Biochemist: The target is the AMIN domain protein from Bacteriovoracales: MFNSKILVLFLSVLFLQVSNAQDLMSERIRKISDKKRSIYFKGGIFHSTNNVSGAVLKSIRHGYQPANGYERLVFDFDSATTPRVYGYKSEKNKKIFIDFFNTTIGNGIGSFGNSKYVDKVEFYPVGDESLSTEVILKSDYSIDIFYLTNPGRLVIDIKN

The starting minibinder is: MTEIVVKREEGTKFKKSKKGELVPVKVQKPGDDGRLIVVVRGIFITVYPREKEEIDKNTLMDVRIFDKNGDILLETTMTLKELLEIIEEIVNS

Predicted complex (target, then binder):
Amino acid sequence: MFNSKILVLFLSVLFLQVSNAQDLMSERIRKISDKKRSIYFKGGIFHSTNNVSGAVLKSIRHGYQPANGYERLVFDFDSATTPRVYGYKSEKNKKIFIDFFNTTIGNGIGSFGNSKYVDKVEFYPVGDESLSTEVILKSDYSIDIFYLTNPGRLVIDIKN
Amino acid sequence: MTEIVVKREEGTKFKKSKKGELVPVKVQKPGDDGRLIVVVRGIFITVYPREKEEIDKNTLMDVRIFDKNGDILLETTMTLKELLEIIEEIVNS
Repeated sequence: MFNSKILVLFLSVLFLQVSNAQDLMSERIRKISDKKRSIYFKGGIFHSTNNVSGAVLKSIRHGYQPANGYERLVFDFDSATTPRVYGYKSEKNKKIFIDFFNTTIGNGIGSFGNSKYVDKVEFYPVGDESLSTEVILKSDYSIDIFYLTNPGRLVIDIKN
Repeated sequence: MTEIVVKREEGTKFKKSKKGELVPVKVQKPGDDGRLIVVVRGIFITVYPREKEEIDKNTLMDVRIFDKNGDILLETTMTLKELLEIIEEIVNS
């Protein structure tokens, strides 16, 4: 007779071992940082707190707002919230770097007409797990970032 | 016309761990600015060499490392040799 309580306990121990292995690797990597003189990367960093286990980027949109002098770029996802995002602006390279975690790119992402401030958007799917993105700007513009829900959207306002 | 480009990167290499497992190491090199993206065992690494010319094991790299959930594990400068050692440790984890 198979004892289901013993099976559940055994499976629980296996899950704990897997969790402990991942935590140990993360801790080892963090200890390397403690041993080095850190050089912090500054300026224009944004990092969302949400975590989504399977977002798909469905579209990218833009609109220029002449009354306010900014252009709004919107990344639309199929999830209730935006995926985890790490991004930063490079003034030297005139780019916004955006890494979307647990995110794939959907079909049908196409051109979005002439943009006033954006020269090109490049997407770099990395495996089936992450989507690296570069927004190439025509000049070194100011940006403002915010997140919307239902559905998840990353909004970038670009201002001269 | 504003261009949208999707570059489905090639460059998955398989490294054999000490335990014999073939571990995929995904590498993407966006653009000409020298940025490199490495994904291995769900660890996401972004790399900027400080020098674009004559990259060797002593070239300093600006490195960010994230866990599979996108939490930052490390933000520092290290040599290419040190970065490769970290990747090797991840492969062998």

Structural biologist: All structures and binding effects here are computed and would need experimental confirmation.

Biochemist: The first step changes the binder's lysine 7 to serine, aspartate 33 to asparagine and aspartate 67 to arginine. Lys7, in strand 1, pairs its backbone with target Phe123 and rests against Tyr124. Loop residue Asp33 forms a salt bridge with target Lys95 but lies near Glu134, while Asp67, in strand 6, has no steady contact. How does predicted affinity compare with the start?

Structural biologist: It improves, making this the current lead. Ser7 keeps the same contacts, Asn33 makes a backbone hydrogen bond with target Lys95, and Arg67 grazes Phe101. Removing repulsion from target Glu134 may help, but the mutations share the credit.

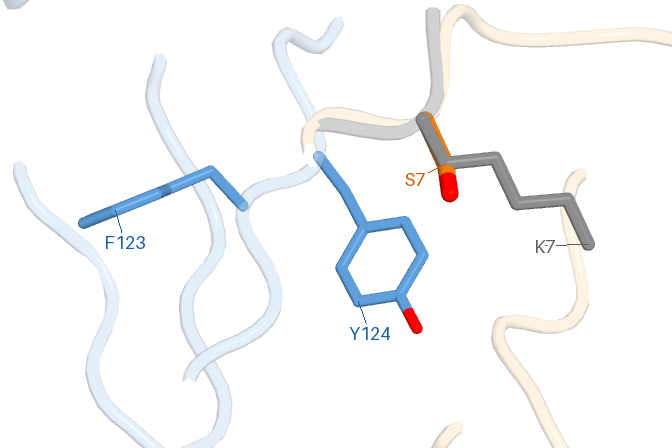
Lysine 7 to serine beside target Phe123 and Tyr124, with the old side chain gray, the new orange and the target blue. Throughout, dashed lines are the polar contacts of just the one model drawn; the discussion ignores those that don't recur across predictions.

Biochemist: Next is valine 5 to isoleucine, in strand 1. Val5 touches target Lys120 and pairs with Val121 and Phe123. Does the variant outperform the current lead?

Structural biologist: No, it is predicted to be on par, so Val5 stays. The contacts are unchanged, and both β-branched residues suit a strand.

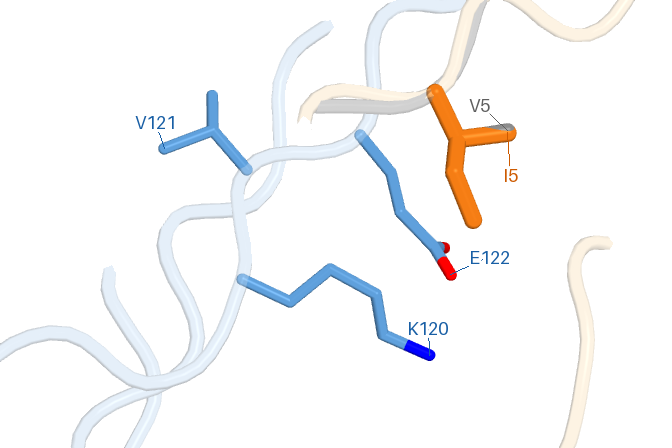
Valine 5 to isoleucine beside target Lys120, Val121 and Glu122.

Biochemist: Should we avoid glutamine 28 to leucine, arginine 35 to alanine and lysine 68 to threonine? Gln28, in strand 3, touches target Tyr124. In the loops, Arg35 meets target Phe97 and Asp99, and Lys68 forms a salt bridge with Glu129.

Structural biologist: No, predicted binding rises, and all three carry forward. Leu28 meets target Val126, Ala35 keeps Phe97 and makes a backbone hydrogen bond with Glu134, and Thr68 only skims the surface. Binder Thr46 gains a hydrogen bond to target Asp99. Closer fit may outweigh the lost salt bridges.

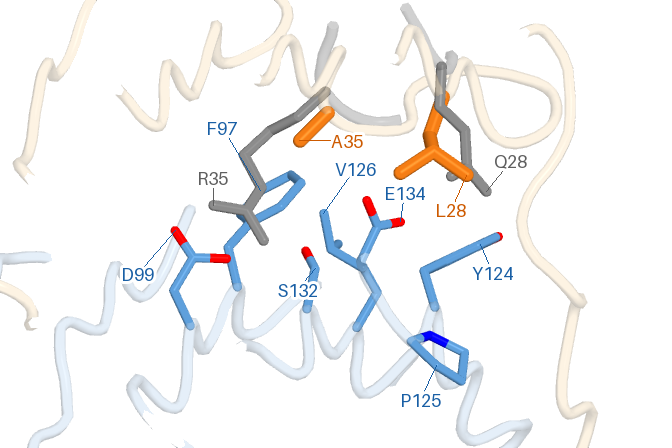
Arginine 35 to alanine and glutamine 28 to leucine near target Phe97, Asp99, Tyr124 and Val126.

Biochemist: How about glutamate 9 to aspartate, lysine 26 to arginine and valine 39 to threonine? Loop residue Glu9 and strand residue Lys26 brush target Gly127, while Val39, in strand 4, contacts Val126.

Structural biologist: The prediction falls far short of the current lead, with no reliable placement on the target. Threonine may be too polar beside target Val126, though no mutation is isolated.

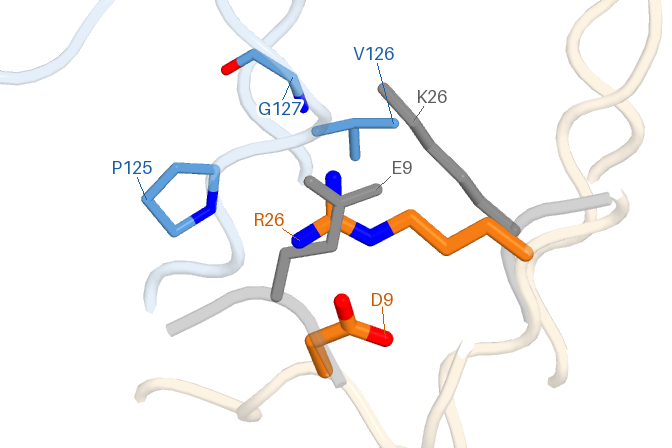
Lysine 26 to arginine and glutamate 9 to aspartate, overlaid near target Pro125, Val126 and Gly127.

Biochemist: Thr76, in binder strand 7, has no steady target contact. Does threonine 76 to glutamate outperform the current lead?

Structural biologist: Yes, in the prediction, and it becomes the current lead. Glu76 has no steady contact either, so the interface doesn't explain the gain.

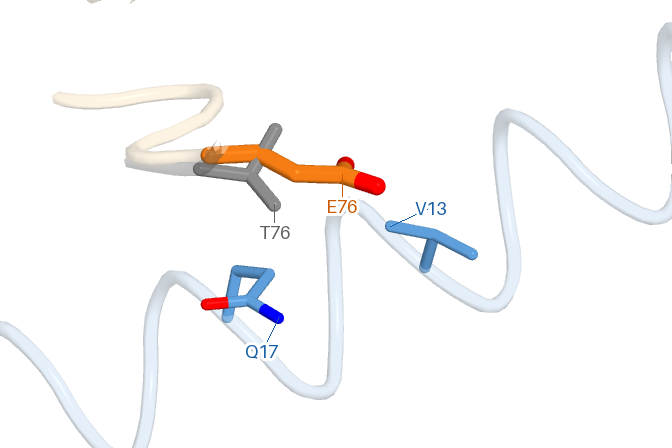
Threonine 76 to glutamate near target Val13 and Gln17.

Biochemist: Should alanine 35 to arginine be avoided? This loop alanine contacts target Phe97 and Glu134.

Structural biologist: Yes, predicted binding drops, so Ala35 stays. Arginine regains its salt bridge with target Asp99, but the Glu134 bond goes, as does binder Thr46's bond to Asp99. The long side chain probably crowds out better contacts.

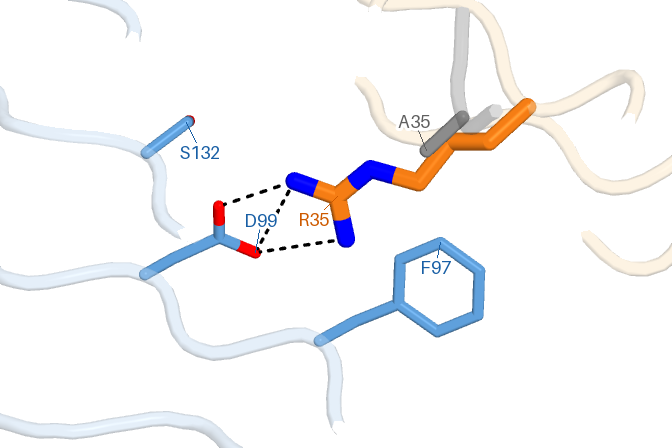
Alanine 35 to arginine beside target Phe97, Asp99 and Ser132.

Biochemist: How do serine 7 to leucine, glutamate 51 to isoleucine and arginine 64 to lysine compare? Ser7 pairs with target Phe123, loop residue Glu51 forms a salt bridge with Lys92, and Arg64, in strand 6, hydrogen-bonds to Tyr86.

Structural biologist: They are predicted to do far worse, with no dependable binding arrangement. Isoleucine cannot form that salt bridge and lysine may not replace arginine's contacts, but the cause is unresolved.

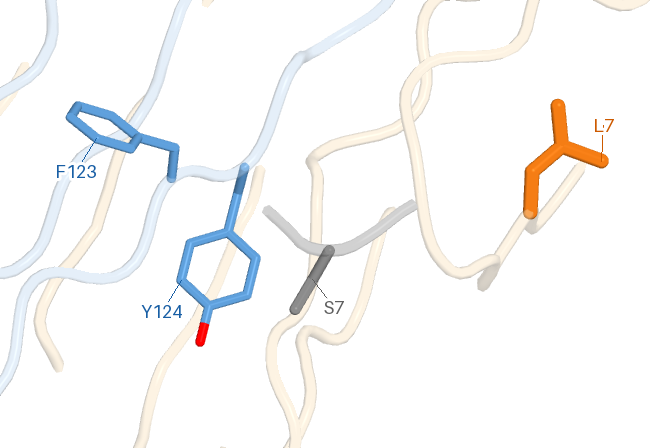
Serine 7 to leucine, overlaid beside target Phe123 and Tyr124.

Biochemist: Do isoleucine 4 to valine, lysine 52 to proline and leucine 84 to glutamine beat the current lead? Ile4, in strand 1, nestles against target Ile109 through Phe112 and Phe123. Loop residue Lys52 and helical Leu84 lack steady contacts.

Structural biologist: No, the predicted result is far worse, and the placement is uncertain. Valine may underfill that hydrophobic patch, or the other mutations may disturb the binder's fold.

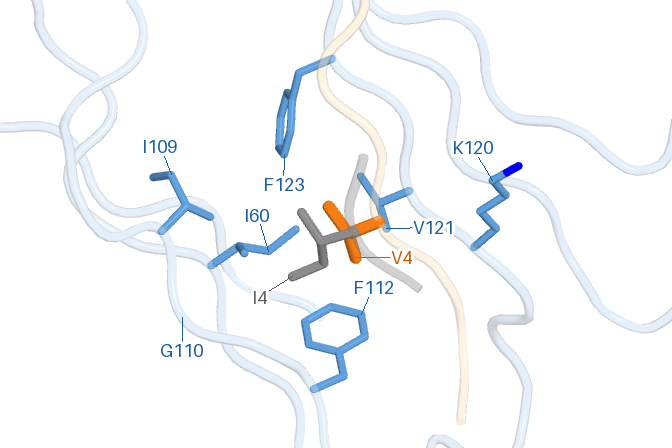
Isoleucine 4 to valine, overlaid near target Ile109, Phe112 and Phe123.

Biochemist: Should we avoid valine 5 to lysine, asparagine 33 to aspartate and lysine 52 to proline? Val5 lies along target Lys120 and Val121, Asn33 bonds to Lys95, and Lys52 has no steady partner.

Structural biologist: Yes, predicted binding drops sharply and the binder shifts. Lys5 keeps its backbone pairing but leaves target Lys120, perhaps repelled. Asp33 forms a salt bridge with target Lys95, while binder Ala35 and Thr46 lose contacts. Any of the three could contribute.

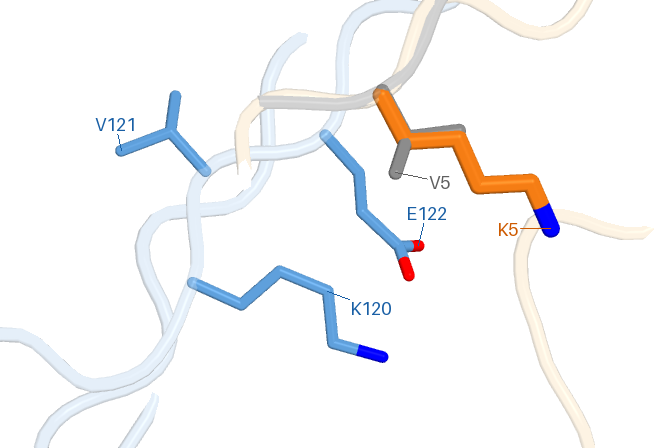
Valine 5 to lysine beside target Lys120, Val121 and Glu122.

Biochemist: How do threonine 2 to glutamine, serine 7 to leucine and leucine 28 to isoleucine fare? Thr2, just before strand 1, hydrogen-bonds to the backbone of target Ser115 and Val118. Ser7 and Leu28 both touch target Tyr124.

Structural biologist: They fall short in the prediction. Gln2 loses those bonds, Ile28 keeps target Val126 but loses Tyr124, and Leu7 retains serine's contacts. Threonine's short hydroxyl-bearing side chain may suit that target loop better, though this step doesn't isolate it.

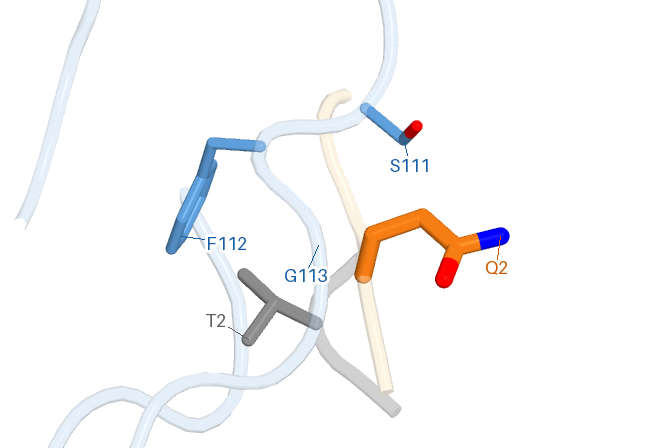
Threonine 2 to glutamine beside target Ser111, Phe112 and Gly113.

Biochemist: Do valine 6 to isoleucine, arginine 64 to histidine and glutamate 76 to threonine improve on the current lead? Val6, in strand 1, contacts target Ile105, Phe123 and Pro125, Arg64 bonds to Tyr86, and Glu76 has no steady contact.

Structural biologist: No, the modelled result is far worse, with a shifted pose. Ile6 keeps its neighbours, while His64 touches target Tyr86 and Tyr88 without the hydrogen bond. That loss may matter, as may undoing the favorable Glu76.

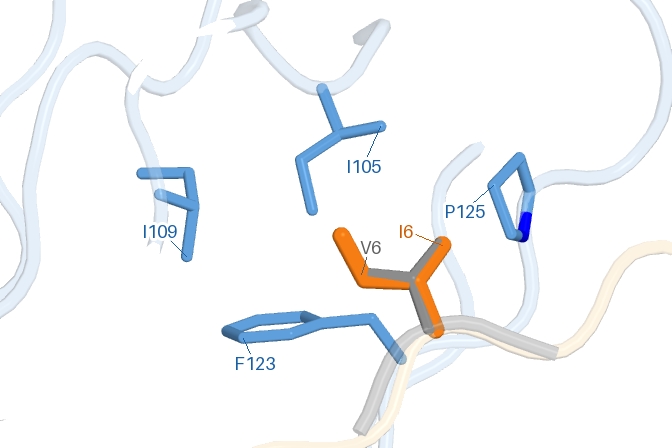
Valine 6 to isoleucine beside target Ile105, Ile109, Phe123 and Pro125.

Biochemist: Should asparagine 33 to aspartate be avoided on its own? The loop asparagine makes a backbone hydrogen bond with target Lys95.

Structural biologist: Yes, predicted binding falls steeply. Asp33 forms a salt bridge with target Lys95 but sits near Glu134, and the binder shifts. Repulsion between the two acids probably outweighs the bridge, which could also explain the earlier variant that restored Asp33.

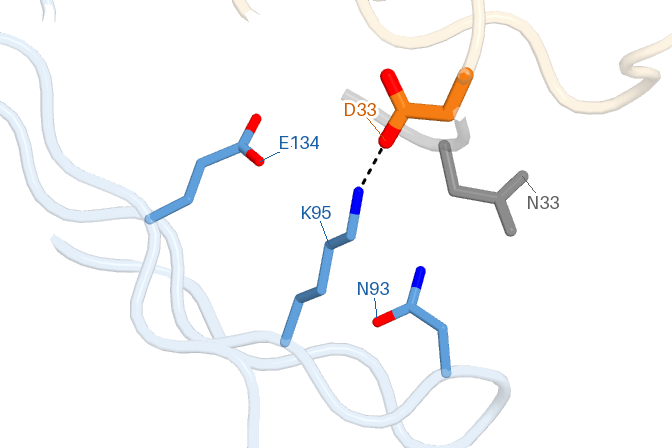
Asparagine 33 to aspartate beside target Asn93, Lys95 and Glu134.

Biochemist: How do glutamate 9 to valine, leucine 28 to isoleucine and leucine 74 to glycine compare? Leu28 contacts target Tyr124 and Val126, while Glu9 and strand 7's Leu74 have no steady partners.

Structural biologist: The prediction is far worse and gives no trustworthy pose. Glycine may destabilize the binder's sheet, and isoleucine may fit less well, but their effects can't be separated.

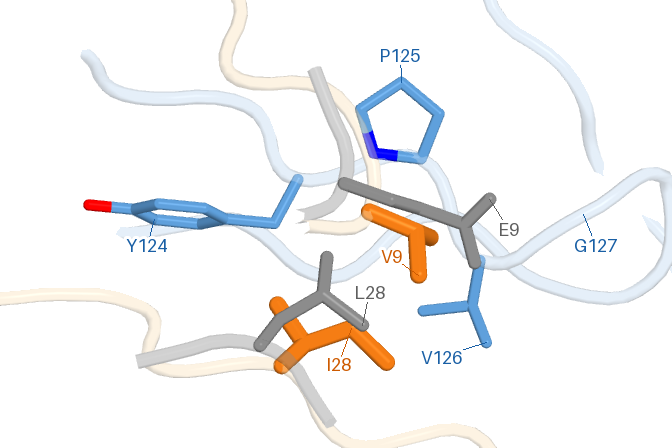
Leucine 28 to isoleucine and glutamate 9 to valine near target Tyr124, Pro125, Val126 and Gly127.

Biochemist: Val39, in strand 4, now only grazes target Val126. Does valine 39 to leucine outperform the current lead?

Structural biologist: No, it is predicted to underperform. Leucine presses against target Val126, but the pose shifts and binder Thr46 loses target Asp99. The added bulk may push the binder out of position.

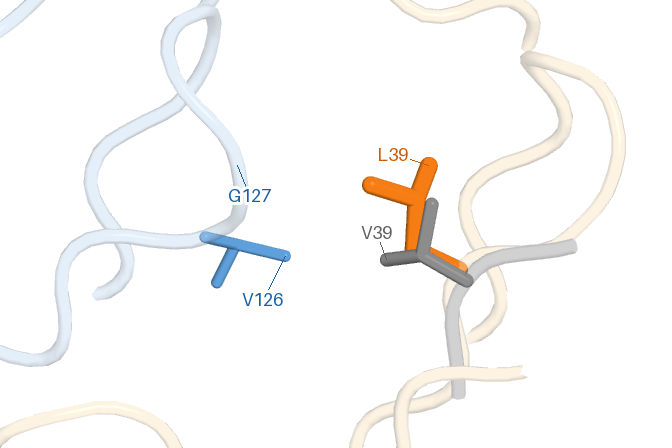
Valine 39 to leucine beside target Val126 and Gly127.

Biochemist: Should lysine 29 to valine be avoided? This loop lysine has no steady target contact.

Structural biologist: Yes, predicted binding drops greatly. Val29 makes no steady contact either, yet the binder moves, losing contacts with target Ser132, Asp99 and Lys92. The effect seems indirect, perhaps through loop shape.

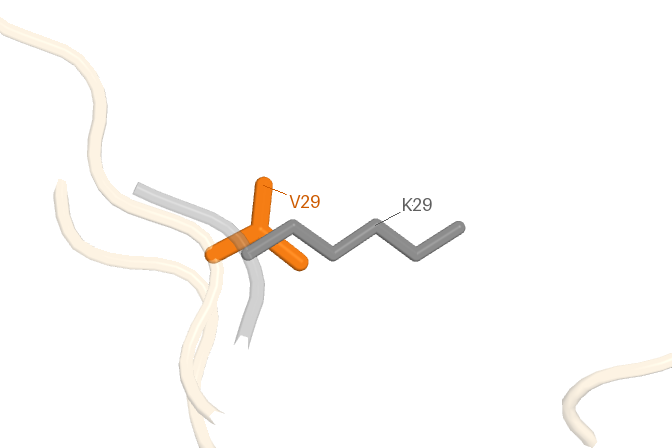
Lysine 29 to valine, with no target residue close enough to draw.

Biochemist: How do glutamate 3 to histidine, lysine 26 to methionine and arginine 67 to glutamate compare? Glu3, in strand 1, pairs with target Asp119 and Val121 and forms a salt bridge with Lys120. Lys26 and Arg67 skim target Gly127 and Phe101, respectively.

Structural biologist: They are predicted to fall far short, without a credible pose. Losing the Lys120 bridge is one plausible cause among three changed charges.

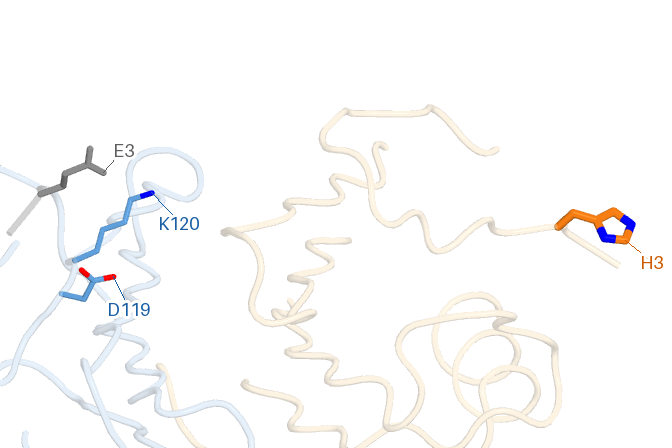
Glutamate 3 to histidine, overlaid beside target Asp119 and Lys120.

Biochemist: Which design is best overall, and what does this target want?

Structural biologist: The lead from step five, carrying Ser7, Leu28, Asn33, Ala35, Arg67, Thr68 and Glu76, has a confident modelled interface and is predicted to bind far better than the start: MTEIVVSREEGTKFKKSKKGELVPVKVLKPGDNGALIVVVRGIFITVYPREKEEIDKNTLMDVRIFRTNGDILLEETMTLKELLEIIEEIVNS

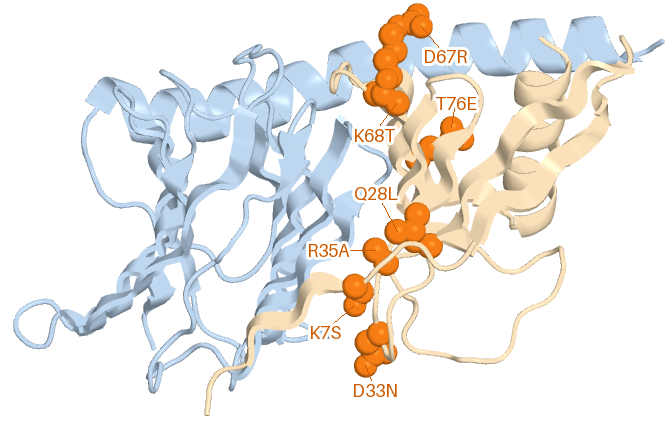
The final complex, with the target pale blue, the binder pale orange and side chains that differ from the start as orange spheres.

Structural biologist: The predictions favor a binder strand, residues 3 to 7, paired with target Asp119 through Phe123. Around that pairing, binder Thr2 supplies hydrogen bonds, Glu3 complements target Lys120, Ile4 and Val6 cover hydrophobic surface, and position 5 accepts valine or isoleucine.

Binder Leu28, Ile37 and Phe44 gather around target Val126, while Tyr48 and Phe66 meet the target's aromatic patch of Tyr86, Tyr88, Phe97 and Phe101. Polar contacts link binder Thr46 to target Asp99, Glu51 to Lys92, Arg64 to Tyr86 and Asp71 to Arg84, though none is tested alone.

The single mutations favor neutral asparagine at binder position 33, small alanine at 35 and glutamate at 76. They argue against aspartate at 33, arginine at 35, leucine at 39 and valine at 29. On this surface, an added salt bridge or closer contact is not favored when it unsettles the surrounding fit.